Designing a nanobody against a molybdopterin sulfur carrier

How does a binder grip a surface where acidic and basic side chains, small hydrophobic patches and exposed backbone lie side by side? Each needs a different partner, and burying a polar group without one costs energy. That is the problem posed by this target, a Kickxellaceae sulfur carrier required for molybdopterin biosynthesis. Every structure and outcome here is computed by a prediction model, and none is measured in an assay.

Target sequence: MVSVKVLYFASARDAAKNLEYETVTLSEDTGPRMTSVVDAITRRHPGLAAVLQTAAFSHNQVYCSGDDLEDIQVKDGDEIGIIPPVSGG

Starting nanobody: QVQLVESGGGLVQAGGSLRLSCAASGFTVSDHNMYWYRQAPGKEREWVAAIIVVFDATRYADSVKGRFTISRDNAKNTVYLQMNSLKPEDTAVYYCNVPRDTDPDVIRYYWGQGTQVTVSA

Folding the sequences together gives this model.
Amino acid sequence: MVSVKVLYFASARDAAKNLEYETVTLSEDTGPRMTSVVDAITRRHPGLAAVLQTAAFSHNQVYCSGDDLEDIQVKDGDEIGIIPPVSGG
Amino acid sequence: QVQLVESGGGLVQAGGSLRLSCAASGFTVSDHNMYWYRQAPGKEREWVAAIIVVFDATRYADSVKGRFTISRDNAKNTVYLQMNSLKPEDTAVYYCNVPRDTDPDVIRYYWGQGTQVTVSA
Repeated sequence: MVSVKVLYFASARDAAKNLEYETVTLSEDTGPRMTSVVDAITRRHPGLAAVLQTAAFSHNQVYCSGDDLEDIQVKDGDEIGIIPPVSGG
Repeated sequence: QVQLVESGGGLVQAGGSLRLSCAASGFTVSDHNMYWYRQAPGKEREWVAAIIVVFDATRYADSVKGRFTISRDNAKNTVYLQMNSLKPEDTAVYYCNVPRDTDPDVIRYYWGQGTQVTVSA
């Protein structure tokens, strides 16, 4: 069982019911993928779908590209940041 | 209830092609990330391909890039894996997978029964 902390910044927090973070738990330990966490938060917070199109991601405070998300396995205690671009507002 | 039924496996010579199907019920495939995994004898189950809904994108393990294509037919609620240029190391049971965020706050992995692919040298 793997538990991951998702941190919501800026408009991501707005789309996630003003949560600063939430925990996502996965029952599968055979290479759980970061994209499974992204899918879960999008289902919990449908407004995140638009935000995620332009957001940066971090994994334990290291920025990730969208192309590299499938190369990232999440581990118990990991943190994932959802960091939308700031557009002056 | 969630069901995934894989089909299309079989015996094929190296260099050949197969198309796997995953018929889904109990959920809408267009609403969820869909994954293919495989498991060779004596090895751990490994990820092969994905459809990522939020990005409208497909992703592949390095070992299959350029040879395999994942796709879906939303009208049939079915996911496919087109496998070209097959190699003996592709021999495995192939599983369709949907991770679902169920109550309470746990992503549960649902698996089909698997379909055997055997690639002879």

Numbering runs sequentially along each chain, without an antibody scheme. All swaps are in the binder, and each variant is compared with the parent sequence, meaning the best design so far.

1. Problem: How is the variant with D31E in CDR1, I52V in CDR2 and I107T in CDR3 predicted to fare? Solution: Far worse. In the parent, D31's backbone hydrogen-bonds to target R43, I52 touches target T35, and I107 lies against target V24, L26 and A40. The variant has no reliable placement. Polar threonine may suit that hydrophobic patch poorly, but three swaps share the blame.

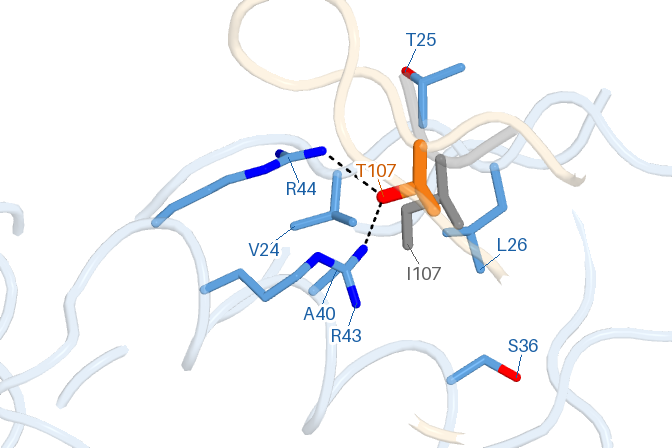
I107T near target V24, L26 and A40, with the old side chain gray, the new one orange and target residues blue. In every panel, a dashed line is a polar contact in that particular model; the text goes by what most predictions agree on, which may be fewer bonds.

2. Problem: Would I107V, R108H and Y109F, all in CDR3, be expected to raise or lower binding? Solution: Raise it, most likely. V107 gives up target V24 and A40 but keeps L26 and the backbone hydrogen bonds to T25 and S27. H108 hydrogen-bonds to target S27, which arginine only grazed. F109 loses tyrosine's bond to target S36 and adds P32 to its contacts with L26 and E28, plausibly a good setting for a nonpolar ring. No swap earns separate credit, and all three carry forward.

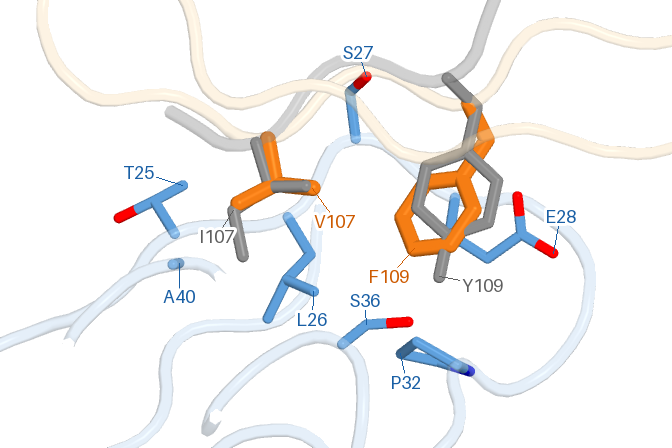
I107V and Y109F beside target T25, L26, S27, P32 and S36.

3. Problem: How do R59S in CDR2 and F109Y in CDR3 rate for predicted binding? Solution: Very harmful, and the model cannot settle on a complex. Serine cannot replace R59's salt bridges to target D67 and E70. Tyrosine was accommodated at 109 in the starting design, so the lost charge is the likelier cause.

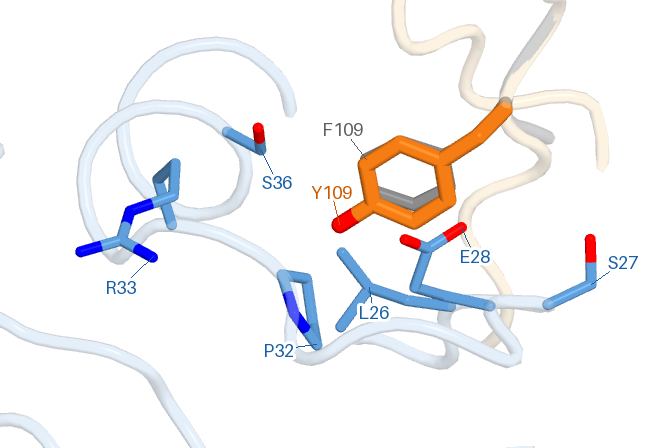
F109Y, laid onto the parent's pose, near target L26, E28 and P32.

4. Problem: Is D101E, in CDR3, a predicted improvement? Solution: Yes. Both acids form a salt bridge with target R44. Glutamate's extra methylene may let the charges meet more comfortably, though the contacts themselves show no difference. E101 joins the parent sequence.

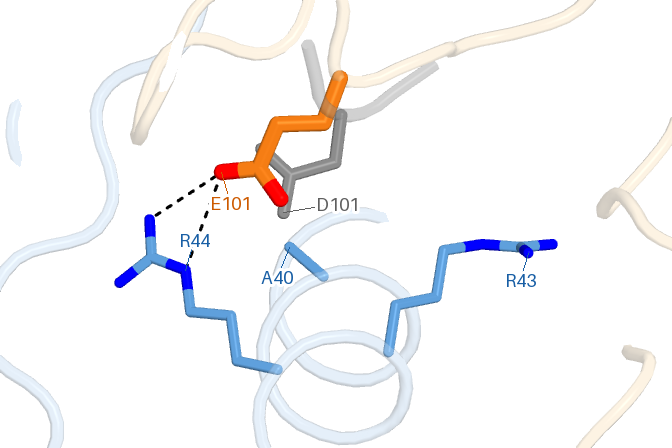
D101E beside target A40, R43 and R44.

5. Problem: How should R59Y, in CDR2, fare in the model? Solution: Far worse, with no dependable binding geometry. R59 bridges to target D67 and E70 and hydrogen-bonds to the backbone of G66. Tyrosine offers bulk and a hydroxyl but no charge. This lone swap suggests that the acidic patch needs a positive partner.

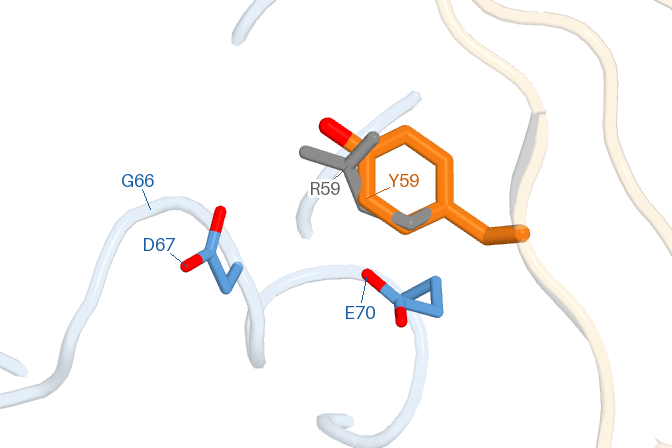
R59Y, laid onto the parent's pose, near target G66, D67 and E70.

6. Problem: Would F109M, in CDR3, raise or lower predicted binding? Solution: Lower it sharply. F109 rests against target L26 and P32, and with methionine the placement becomes uncertain. Since both side chains are hydrophobic, the flat, rigid shape of the ring probably matters.

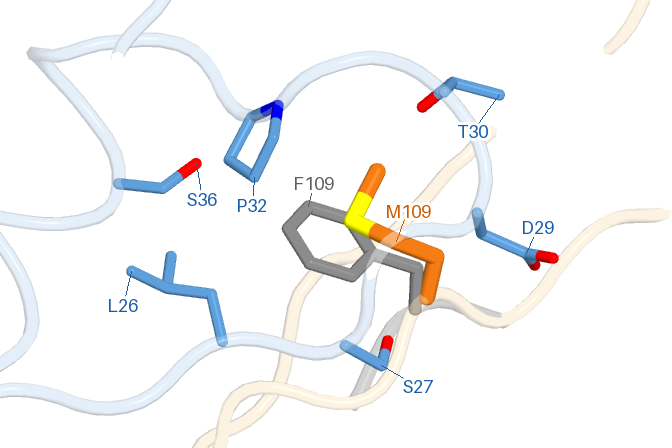
F109M, laid onto the parent's pose, near target L26, P32 and S36.

7. Problem: What rating does the model give D31L in CDR1 with D105P and H108R in CDR3? Solution: Very harmful, with no convincing complex. D31 bonds through its backbone to target R43, and H108 now only brushes S27. D105 pairs backbone to backbone with target T25. Proline lacks an amide hydrogen and constrains the loop, making it a reasonable but unproven suspect.

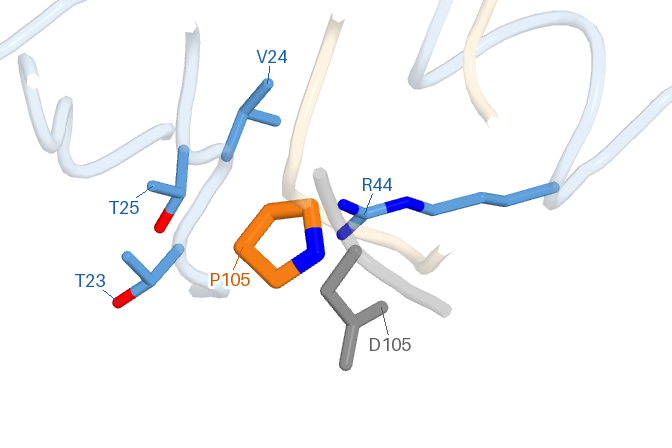
D105P, laid onto the parent's pose, near target T23, V24 and T25.

8. Problem: Do R59N in CDR2 and E101W in CDR3 improve on the parent in the prediction? Solution: No, they are a large step backward, leaving the pose unresolved. Neutral residues replace both R59, which pairs with target D67 and E70, and E101, which pairs with target R44. Either loss might be enough.

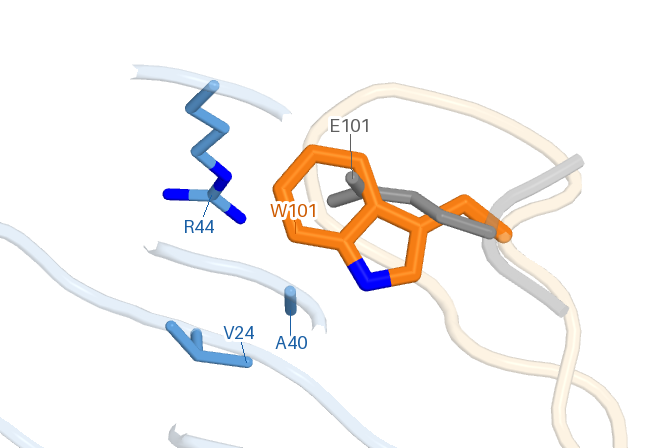
E101W, laid onto the parent's pose, near target V24, A40 and R44.

9. Problem: What is the forecast for D105G, V107I and F109Y, all in CDR3? Solution: Far worse, without a trustworthy placement. These positions hold target T25, L26, S27 and P32. I107 and Y109 both served in the starting design, which points toward glycine loosening the backbone pairing with T25. Undoing two earlier swaps could also contribute.

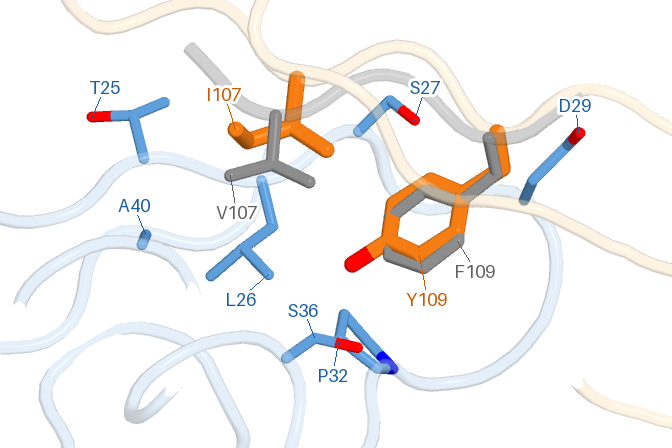
F109Y and V107I, laid onto the parent's pose, near target T25, L26 and P32.

10. Problem: Should N33E in CDR1, R59S in CDR2 and V106I in CDR3 raise or lower modelled binding? Solution: Lower it greatly, and no clear pose emerges. N33 bonds to the backbone of target T35 and touches D39, which could repel a glutamate. R59's salt bridges are removed again. V106, against target M1 and T25, changes only mildly, but its share is unknown.

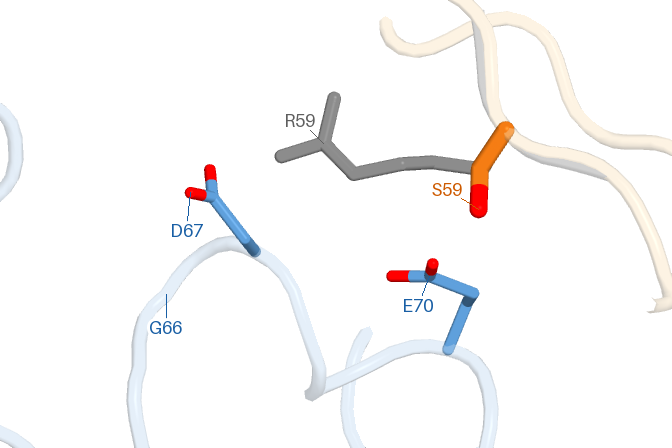
R59S, laid onto the parent's pose, near target G66, D67 and E70.

11. Problem: How do R59H in CDR2 and F109Y in CDR3 rate as changes to computed binding? Solution: Very harmful, with the docking left in doubt. Histidine is shorter than arginine and mostly neutral, so it probably cannot serve target D67 and E70. The effect of tyrosine beside target L26 and P32 again cannot be separated out.

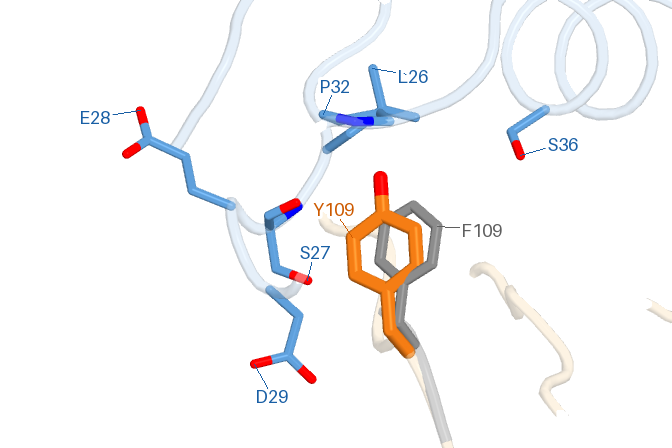
F109Y, laid onto the parent's pose, near target L26, P32 and S36.

12. Problem: Are E101R, D105G and V106G, all in CDR3, an expected improvement? Solution: No, a major setback, with no well-defined complex. Arginine puts a positive charge where E101 paired with target R44. Two adjacent glycines may also slacken the stretch that meets target T25, and V106's side chain no longer covers target M1.

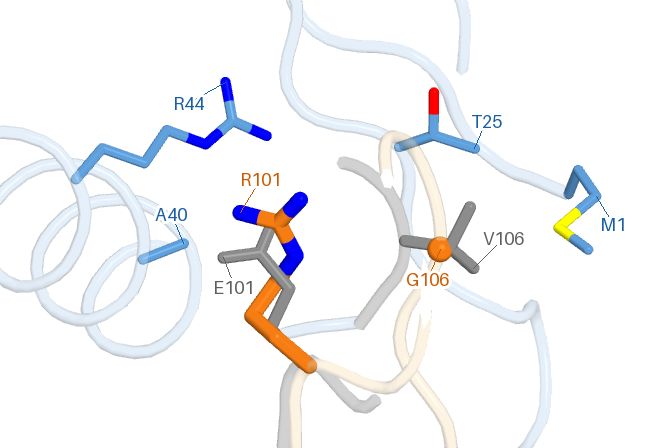
E101R and V106G, laid onto the parent's pose, near target M1, T25 and R44.

13. Problem: How are Y35F, at CDR1, and F109W, in CDR3, predicted to fare? Solution: Far worse, and the model finds no secure fit. Phenylalanine lacks the hydroxyl with which Y35 can hydrogen-bond to target T35. Tryptophan may be too large for F109's place against target L26 and P32. Neither swap is tested alone.

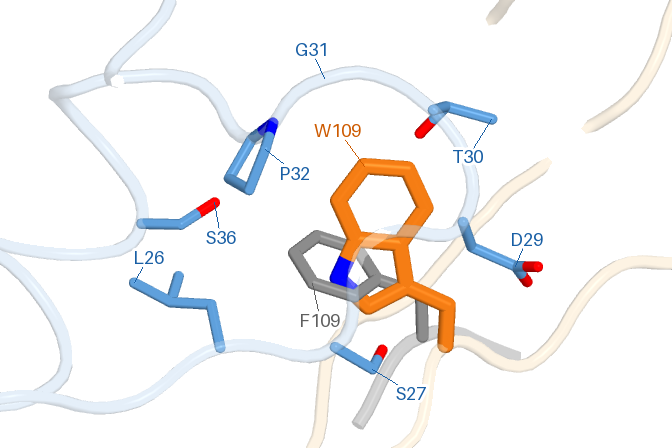
F109W, laid onto the parent's pose, near target L26, G31 and P32.

14. Problem: Would P99Q and E101Y, both in CDR3, be expected to raise or lower binding? Solution: Lower it by a wide margin, with no credible pose. P99 sits against target S36 and may stiffen the loop, whereas glutamine is flexible. Tyrosine at 101 also removes the salt bridge to target R44.

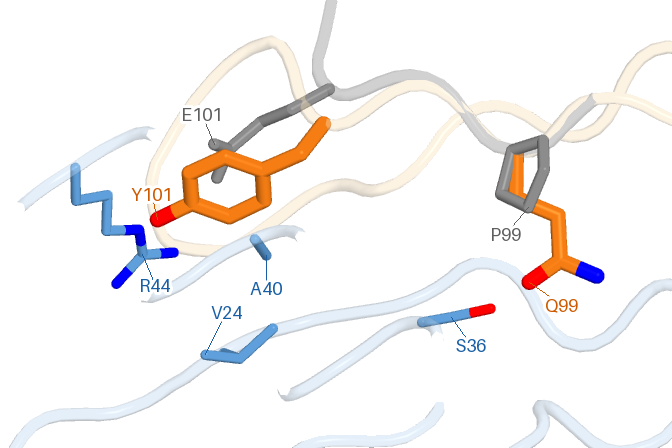
E101Y and P99Q, laid onto the parent's pose, near target S36, A40 and R44.

15. Problem: How does E101H, in CDR3, rate for predicted binding? Solution: Very harmful, and the placement is again unreliable. Histidine can hydrogen-bond but offers target R44 no negative charge. With this position isolated, and only aspartate and glutamate faring well there, the acid appears to be what counts.

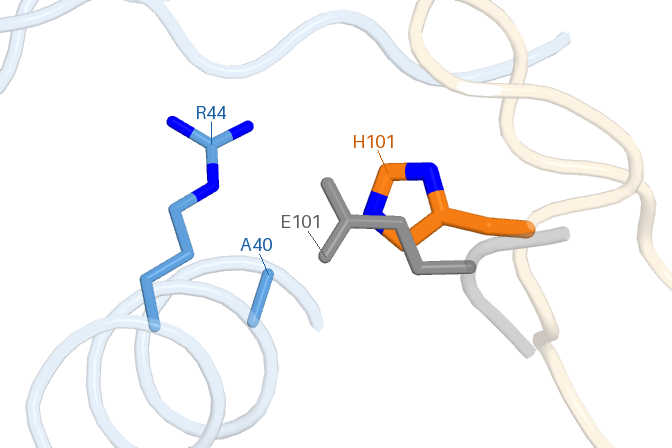
E101H, laid onto the parent's pose, near target A40 and R44.

16. Problem: Do D31T and Y35N in CDR1, with I52V in CDR2, bring a predicted improvement? Solution: No, the result is roughly equal, and the parent stays. T31 keeps the backbone bond to target R43, and V52 still touches target T35. N35 makes no lasting contact, while binder H32 loses its contact with R43 and binder N33 its bond to T35. The contacts do not explain why these losses cost so little. The result does make I52V and the loss of Y35's hydroxyl weaker suspects in variants 1 and 13.

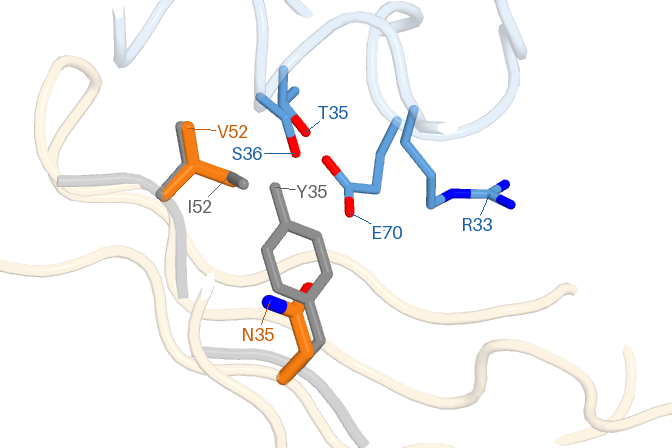
Y35N and I52V near target R33, T35, S36 and E70.

17. Problem: How does the model expect N33T in CDR1 with A57S in CDR2 to fare? Solution: Far better. T33 trades asparagine's bond to the backbone of target T35 for side-chain and backbone hydrogen bonds to target D39. S57 bonds to target E70, where alanine had no steady contact. Binder Y35 gains bonds to target S36, and binder I52 meets E70 as W47 leaves it. Small hydroxyl donors seem to suit these carboxylates, though the credit is shared. Both swaps carry forward.

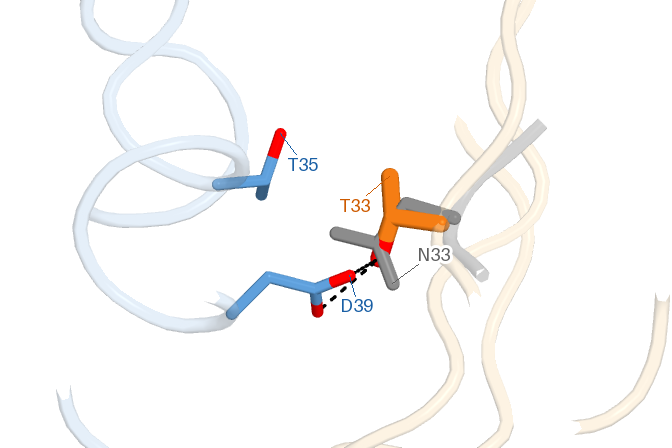
N33T beside target T35 and D39.

18. Problem: Would V54P, in CDR2, raise or lower predicted binding? Solution: Lower it steeply, leaving no assured pose. V54 nestles among target V38, T42 and A49, and its backbone hydrogen-bonds to Q53. Proline changes the side chain's shape, restricts the backbone and removes its amide hydrogen, any of which could disrupt this fit.

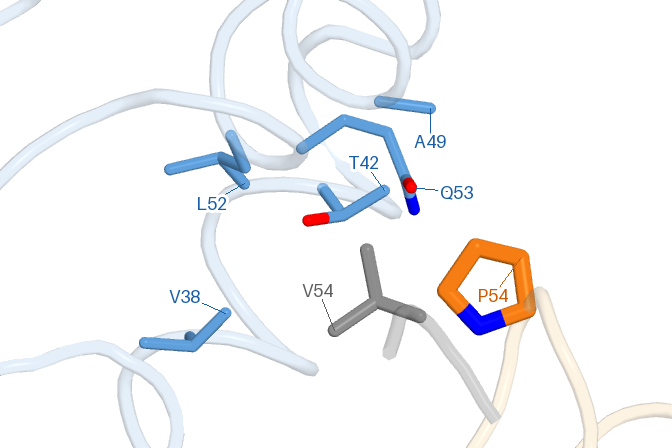
V54P, laid onto the parent's pose, near target V38, T42, A49 and Q53.

The best design overall is variant 17, which carries N33T, A57S, D101E, I107V, R108H and Y109F. It is predicted to bind far better than the start, with a confidently modelled interface.

Final nanobody: QVQLVESGGGLVQAGGSLRLSCAASGFTVSDHTMYWYRQAPGKEREWVAAIIVVFDSTRYADSVKGRFTISRDNAKNTVYLQMNSLKPEDTAVYYCNVPRETDPDVVHFYWGQGTQVTVSA

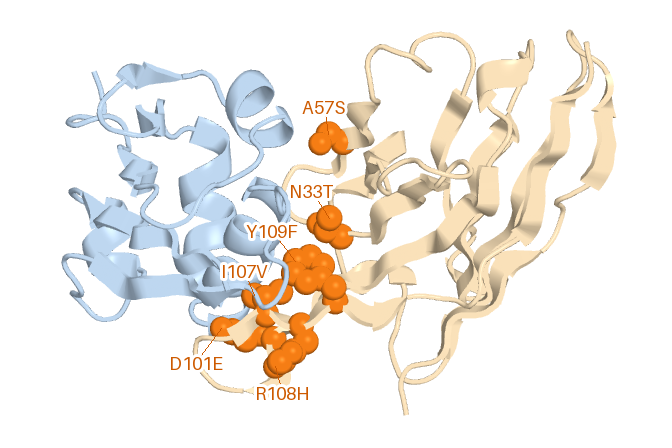
The whole final complex, with the target pale blue, the binder pale orange and side chains that differ from the start as orange spheres.

What, then, does this target want? The predictions favor complementary charges: an acid at binder 101, preferably glutamate, facing target R44, and arginine at binder 59 facing the acidic patch, where it finally touches E70 and pairs with D71. They favor small hydroxyl side chains at binder 33 and 57, tested together, for target D39 and E70.

They also favor nonpolar shapes that fit. Binder V54 and F55 cover the patch around target V38, while V107 and F109 meet target L26, with the ring reaching P32. The backbone of binder 105 and 107 pairs with target T25 and S27. Binder 31, 35 and 52 appear more forgiving.

The predictions argue against removing the charge at 59 or 101, putting methionine at 109, or putting proline at 54. On the weaker evidence of combined swaps, they also discourage glycine or proline at 105, threonine at 107, tryptophan at 109 and an acid at 33.